User: The target is the Thiamine S protein from Methanoplanus: MRCKFTLTKENITKEAEFEEGTPLSDLLFNCGIIPDTVIIELNGRIIPEDEPAEEADYDVVTTASRG
The starting nanobody is: QVQLQESGGGLVQAGDSLRLSCAASGRTDSTSIMGWFRQAPGKEREFVAGIYVSDDSAHYADFVKGRFTISRDNVKNTVYLQMNSLKPEDTAVYYCAASTVTIEGGEPEYSLYWGQGTQVTVSS

Predicted structure:
């Protein structure tokens, strides 16, 4: 299975391959993204990082605020 | 081409502390991030804590609530998870993970590596 993560602030797109049931947090980590540093959106909805990934184009928004 | 070995798990009582270690070996010079995940029986694996190798900035899942601290020894390529105020719901297999990046043809290529896991059991 394949999906895309688009880092909307950075305008960078990353692809991930995964087996069914793989959590989004694993895929983010594989792409060099620490999961709790971002918000994941699909079709305007916020998707929890612990949900299984689907074949979709996710928007990933880096949160700058936790300083 | 990175091997990860966790240690430090065990059986403890609620309120106790444990320190997990993860030693990285092999081709570790391309490691981008290191971190910890956990998987409790019947649950999906979840992110716990991560650290960027470039600047040692640490980040935590919300459920950690300041109880755990991730740190790294840059000389030993070892990452630690200090777990304080442990609760029965922290019972899980804890996995070390590392993502490496290499530049192939001008493009980054990432690889994900996992350790075998170390069991942490917290009894009430």
């Amino acid at each position: 299975m394949r999906c895309k993560f688009t880092l909307t602030k950075e305008n960078i797109t990353k692809e991930a391959e995964f087996e069914e049931g793989t959590p989004l947090s694993d895929l983010l980590f594989n792409c060099g993204i620490i999961p709790d540093t971002v918000i994941i959106e699909l079709n305007g909805r916020i998707i929890p990082e612990d949900e299984p990934a689907e074949e979709a184009d996710y928007d990933v928004v880096t949160t700058a605020s936790r300083g | 081409q990175v091997q990860l070995q966790e240690s430090g798990g065990g059986l403890v009582q609620a309120g106790d502390s444990l320190r997990l270690s993860c030693a990285a070996s092999g081709r570790t010079d391309s490691t981008s991030i290191m971190g910890w995940f956990r998987q409790a029986p019947g649950k999906e694996r979840e992110f716990v804590a991560g650290i960027y190798v470039s600047d040692d900035s640490a980040h935590y899942a919300d459920f950690v609530k300041g109880r755990f601290t991730i740190s790294r020894d840059n000389v030993k390529n070892t990452v630690y998870l200090q777990m304080n105020s442990l609760k029965p719901e922290d019972t899980a297999v804890y996995y070390c993970a590392a993502s490496t990046v290499t530049i192939e043809g001008g493009e980054p290529e990432y690889s994900l590596y996992w350790g075998q896991g170390t069991q942490v059991t917290v009894s009430s």
How does it sit?

Expert: Nothing here is measured; all structures and effects on binding come from a model. Numbering runs sequentially along each chain, without an antibody scheme.

The binder's I33, F37, A97, S99 and L112 surround the target's F29, while its I33, F47, Y52 and H59 meet the target's I34. Binder R45 forms a salt bridge with target D26, and binder D62 lies near the like-charged target D36.

User: In CDR3, Y110 hydrogen-bonds to target K14 and rests against C31 and G32. Does Y110→D make a stronger binder or a weaker one?

Expert: Neither; it is predicted to bind equivalently, so the parent stays. Aspartate could pair with lysine, but the placement is too uncertain to tell whether it does.

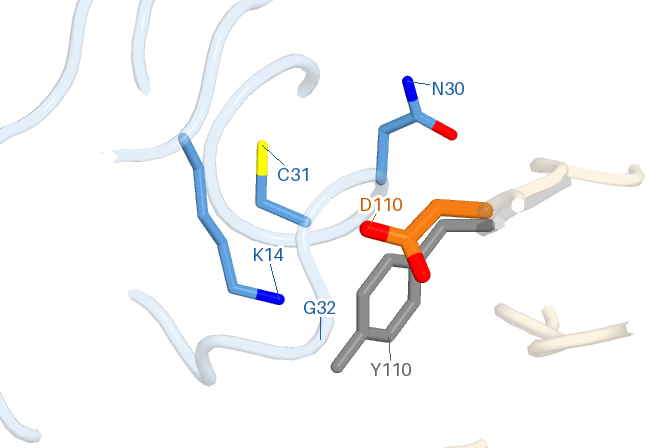
Y110→D near target K14, C31 and G32, with the old side chain gray, the new one orange and the target blue. Dashes in these pictures mark polar contacts in a single prediction; the text follows the consensus of the predictions, so the two can differ.

User: S99, also in CDR3, touches target F29 and hydrogen-bonds to the backbone of F29 and N30. Does S99→D improve binding, or is it a liability?

Expert: It is a predicted liability and is dropped. No reliable pose emerges, but burying a charge beside an aromatic ring and backbone carbonyls is plausibly costly.

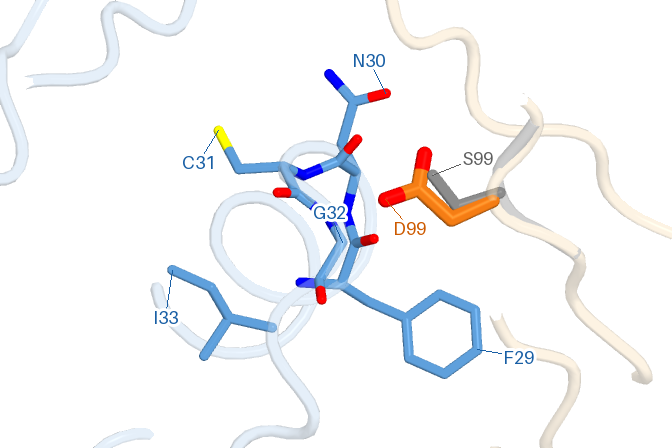
S99→D, overlaid on the parent's pose, near target F29 and N30.

User: Y52 in CDR2 contacts target I34. L112 in CDR3 contacts target F29 and N30, with a backbone hydrogen bond to N30. Does Y52→W with L112→F sacrifice binding strength?

Expert: No, predicted strength is preserved, and the parent stays. The new rings reach the same residues, though the backbone bond disappears. Extra bulk seems to buy little.

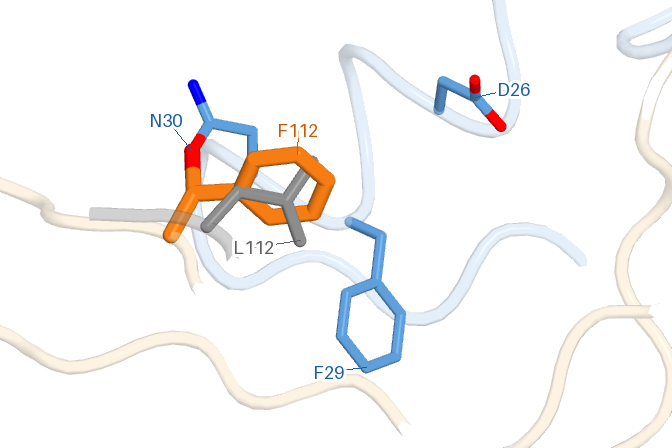
L112→F beside target D26, F29 and N30.

User: G50 in CDR2 grazes target I34, and A97 in CDR3 lies against target F29. Does G50→V with A97→F outperform the parent?

Expert: No, it is predicted to underperform and is discarded. Its pose is uncertain. Both changes enlarge small residues, so crowding is possible, but neither can be blamed individually.

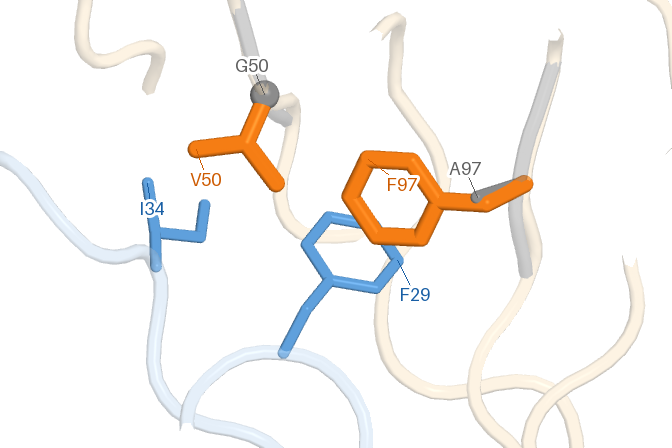
G50→V and A97→F, overlaid on the parent's pose, near target F29 and I34.

User: The binder's I33, in CDR1, touches target F29, G32 and I34, the last shared with binder Y52. Is I33→V with Y52→F expected to enhance or reduce affinity?

Expert: It is expected to do neither, so the parent remains. Trimming a methyl and a hydroxyl preserves hydrophobic character, which may explain the tolerance, although the new contacts are unresolved.

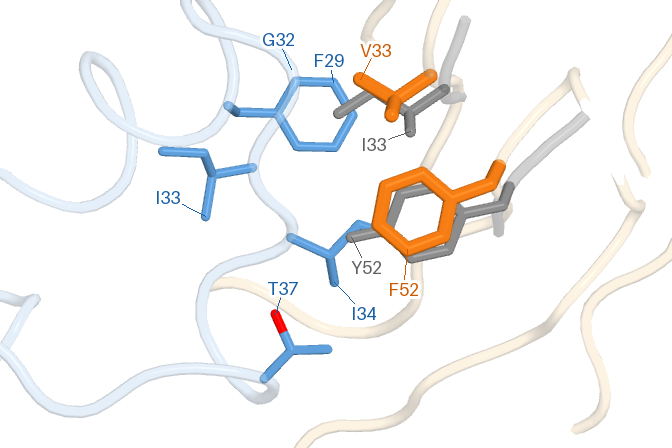
I33→V and Y52→F near target F29, G32 and I34.

User: Binder I33 and S99 both border target F29. With I33→Y and S99→D, does the design bind more tightly or more loosely?

Expert: More loosely, by prediction, and it is set aside. There is no dependable pose. S99→D is unfavorable alone, so this says little about the tyrosine.

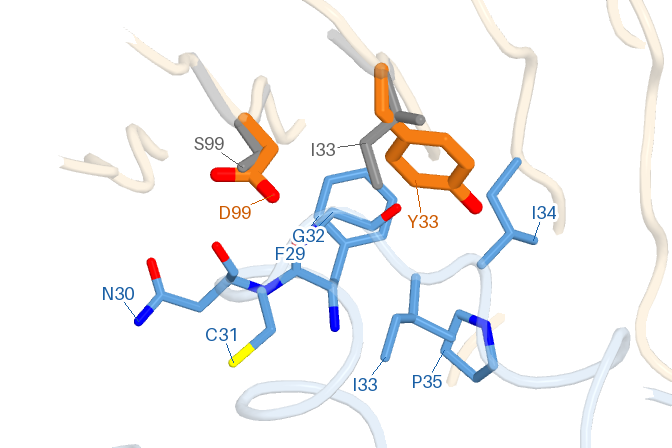
I33→Y and S99→D, overlaid on the parent's pose, near target F29, N30 and I34.

User: S99 bonds to the target's backbone and Y110 to its K14. Does S99→Y with Y110→F give a stronger or weaker binder?

Expert: A weaker one is predicted, so neither change is kept. The model cannot settle on a placement. Tyrosine may be too large at 99, and phenylalanine lacks the hydroxyl for K14, but these effects aren't separated.

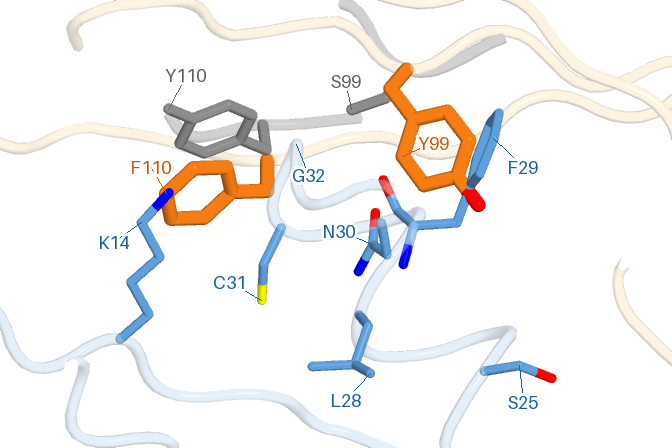
S99→Y and Y110→F, overlaid on the parent's pose, near target K14, F29 and N30.

User: L112 lies against target F29 and N30 and bonds to N30 through its backbone. Does L112→P help or hurt?

Expert: It improves predicted binding greatly, and this design becomes the parent. P112 touches only N30, without the backbone bond, while binder W114 gains a hydrogen bond to N30. Binder S99 loses its contact and bond with F29, and Y110 loses its bond to K14. These contacts don't explain so large a gain; proline may stiffen CDR3 in a favorable shape.

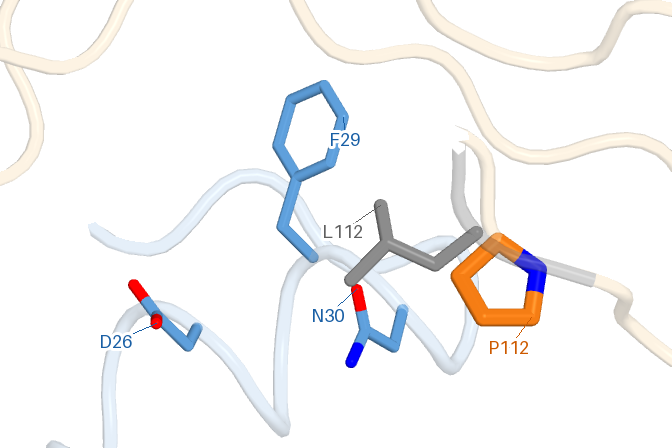
L112→P beside target D26, F29 and N30.

User: Y52 still contacts target I34, and S99 now bonds only to the backbone of target N30. Does Y52→E with S99→V sacrifice strength?

Expert: No, predicted strength improves, and both changes carry forward. V99 nestles against F29 and N30, E52 only skims I34, and binder F37 loses contact with target D26. A compact nonpolar group probably suits F29, though the credit cannot be divided between the changes.

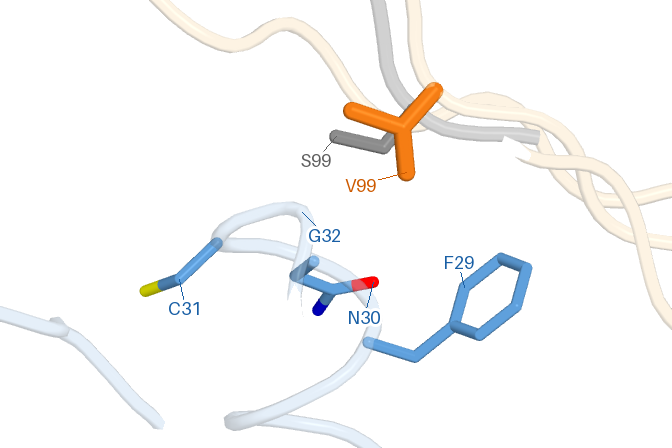
S99→V against target F29, N30 and G32.

User: G35 in CDR1 just brushes target F29, and P112 rests on target N30. Does G35→I with P112→S outperform the parent?

Expert: No, it is predicted to underperform badly and is rejected. With no trustworthy pose, I can only infer crowding near F29, a looser CDR3, or both.

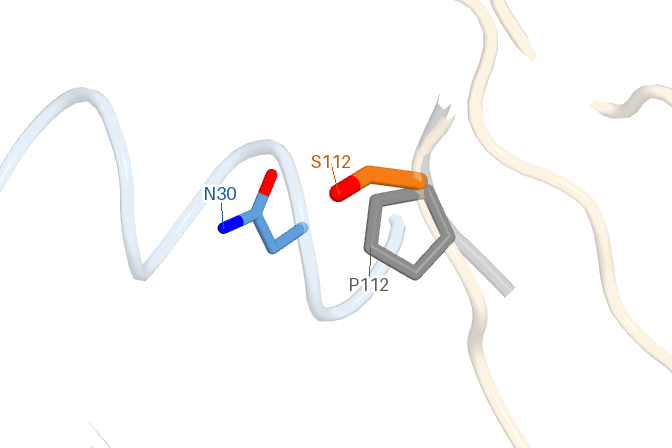
P112→S, overlaid on the parent's pose, beside target N30.

User: E109 in CDR3 has no persistent target contact, and Y110 touches target C31 and G32. Should E109→H with Y110→D enhance or reduce affinity?

Expert: It is expected to enhance it, making this the new parent. D110 forms a salt bridge with target K14 and still touches C31, while H109 makes no lasting contact. The charge pairing is a plausible cause, yet Y110→D alone is neutral in the starting design. The reworked loop or removal of the neighboring negative charge may matter.

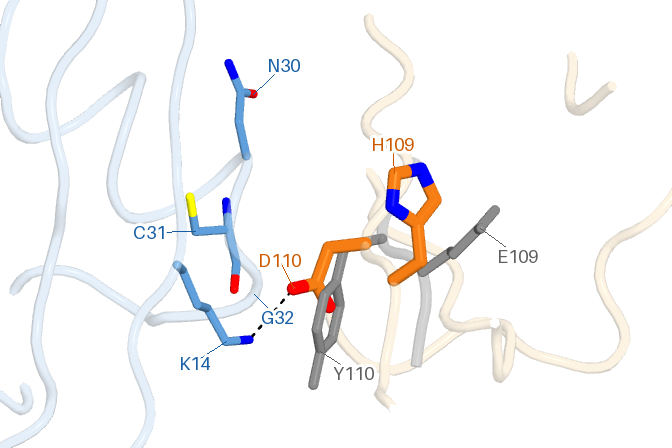
E109→H and Y110→D near target K14, C31 and G32.

User: Binder I33 contacts target F29, G32 and I34, while D110 pairs with target K14. Does I33→L with D110→Y bind more tightly or more loosely?

Expert: More loosely in the prediction, so the parent stands. L33 keeps the same partners, and binder E52 settles against I34. Y110 touches C31 and G32 but forms no salt bridge. That loss is the likelier cause, although leucine's shape could contribute.

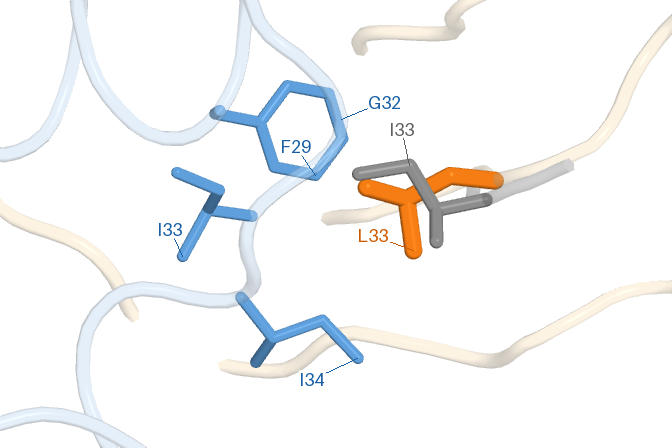
I33→L beside target F29, G32 and I34.

User: G50 makes only glancing contact with target I34. Is the G50→L design stronger or weaker?

Expert: Much weaker, the model predicts, and it is dropped. L50 reaches target F29, and the interface shifts. Binder E44, E52 and W114 gain contacts with target P23, I34 and F29, respectively, but binder F37 loses S25, F47 loses I34, and V99 loses N30. Leucine seems to wedge into space the target needs, consistent with the earlier design containing V50.

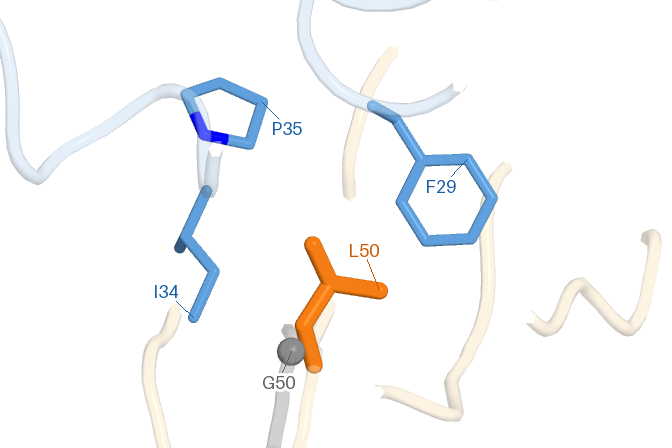
G50→L near target F29, I34 and P35.

User: I51 in CDR2 also has only a faint contact with target I34. Is I51→Y an improvement or a liability?

Expert: Neither; it is predicted to be neutral and isn't adopted. Y51 remains just as marginal to I34, suggesting that this side chain points away from the interface.

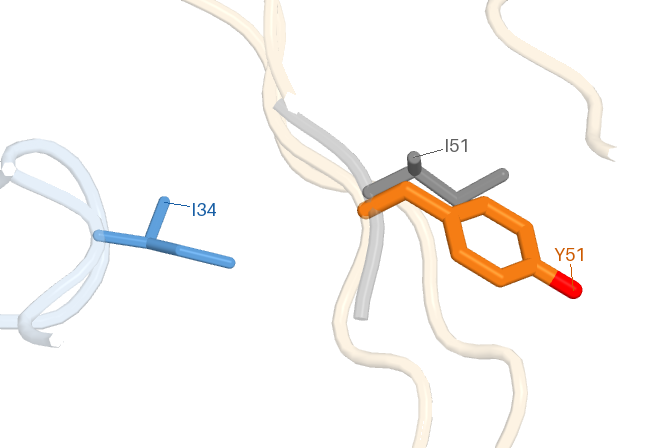
I51→Y near target I34.

User: A97 touches target F29, and V99 touches target F29, N30 and G32. Does A97→V with V99→Y sacrifice strength?

Expert: Yes, a great deal of predicted strength is lost, and the parent stays. V97 still meets F29, and Y99 adds target C31 to its contacts, while binder D110 loses C31. The pair probably overfills the space around F29. Earlier designs with F97 or Y99 also fare worse, though neither change appears alone.

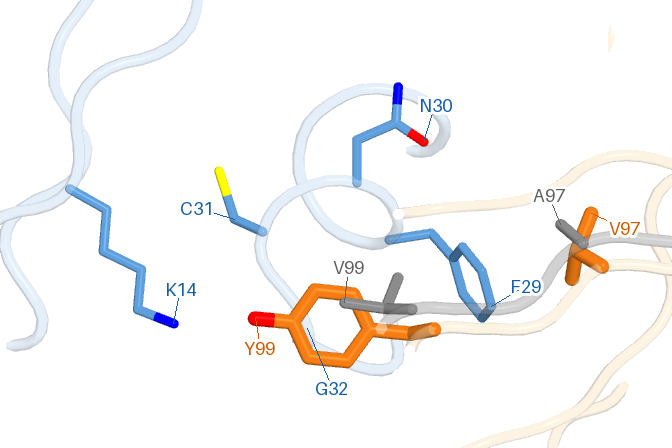
A97→V and V99→Y near target F29, N30, C31 and G32.

User: G35 sits at the fringe of contact with target F29. Does G35→T outperform the parent?

Expert: No, it is predicted to fall far short and is discarded. T35 presses against F29, and binder V99 loses target N30. Even a modest side chain appears to intrude on room the ring needs, which also fits the design containing I35.

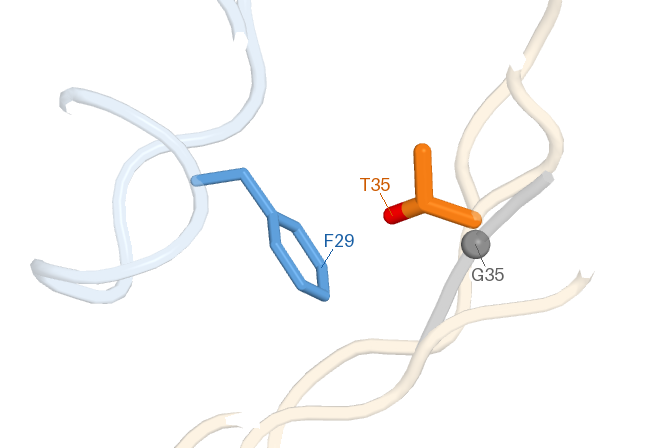
G35→T beside target F29.

User: Which design comes out best overall?

Expert: The one carrying Y52→E, S99→V, E109→H, Y110→D and L112→P. It is predicted to bind far better than the start, with a confidently modelled interface.

Its sequence is: QVQLQESGGGLVQAGDSLRLSCAASGRTDSTSIMGWFRQAPGKEREFVAGIEVSDDSAHYADFVKGRFTISRDNVKNTVYLQMNSLKPEDTAVYYCAAVTVTIEGGEPHDSPYWGQGTQVTVSS

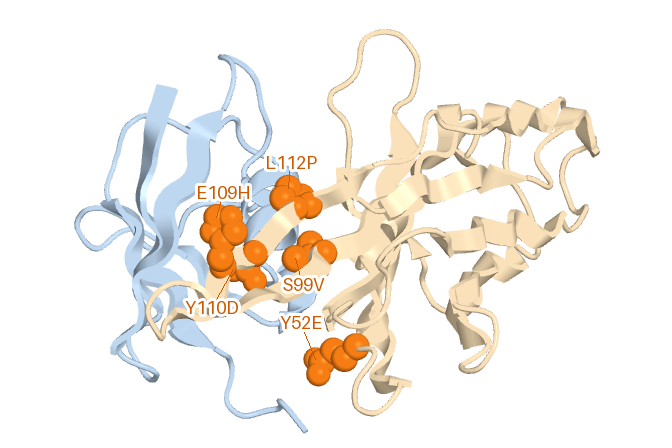
The whole final complex, with the target pale blue, the binder pale orange and the changed side chains as orange spheres.

User: What does this target want from a binder?

Expert: The predictions favor a nonpolar cradle for target F29, lined by binder I33, F37, A97 and V99, with glycines at 35 and 50 leaving room. Binder I33, F47 and H59 cover target I34, whereas positions 51 and 52 seem tolerant.

Around this core, they favor proline at binder position 112, with W114 hydrogen-bonding to target N30. Opposite charges complete the interface: binder R45 meets target D26 and, in the reworked CDR3, D110 meets target K14.

They disfavor aspartate at binder position 99, added side chains at 35 or 50, and probably extra bulk at 97 or a ring at 99. Near target F29, leaving space appears to matter more than adding contact.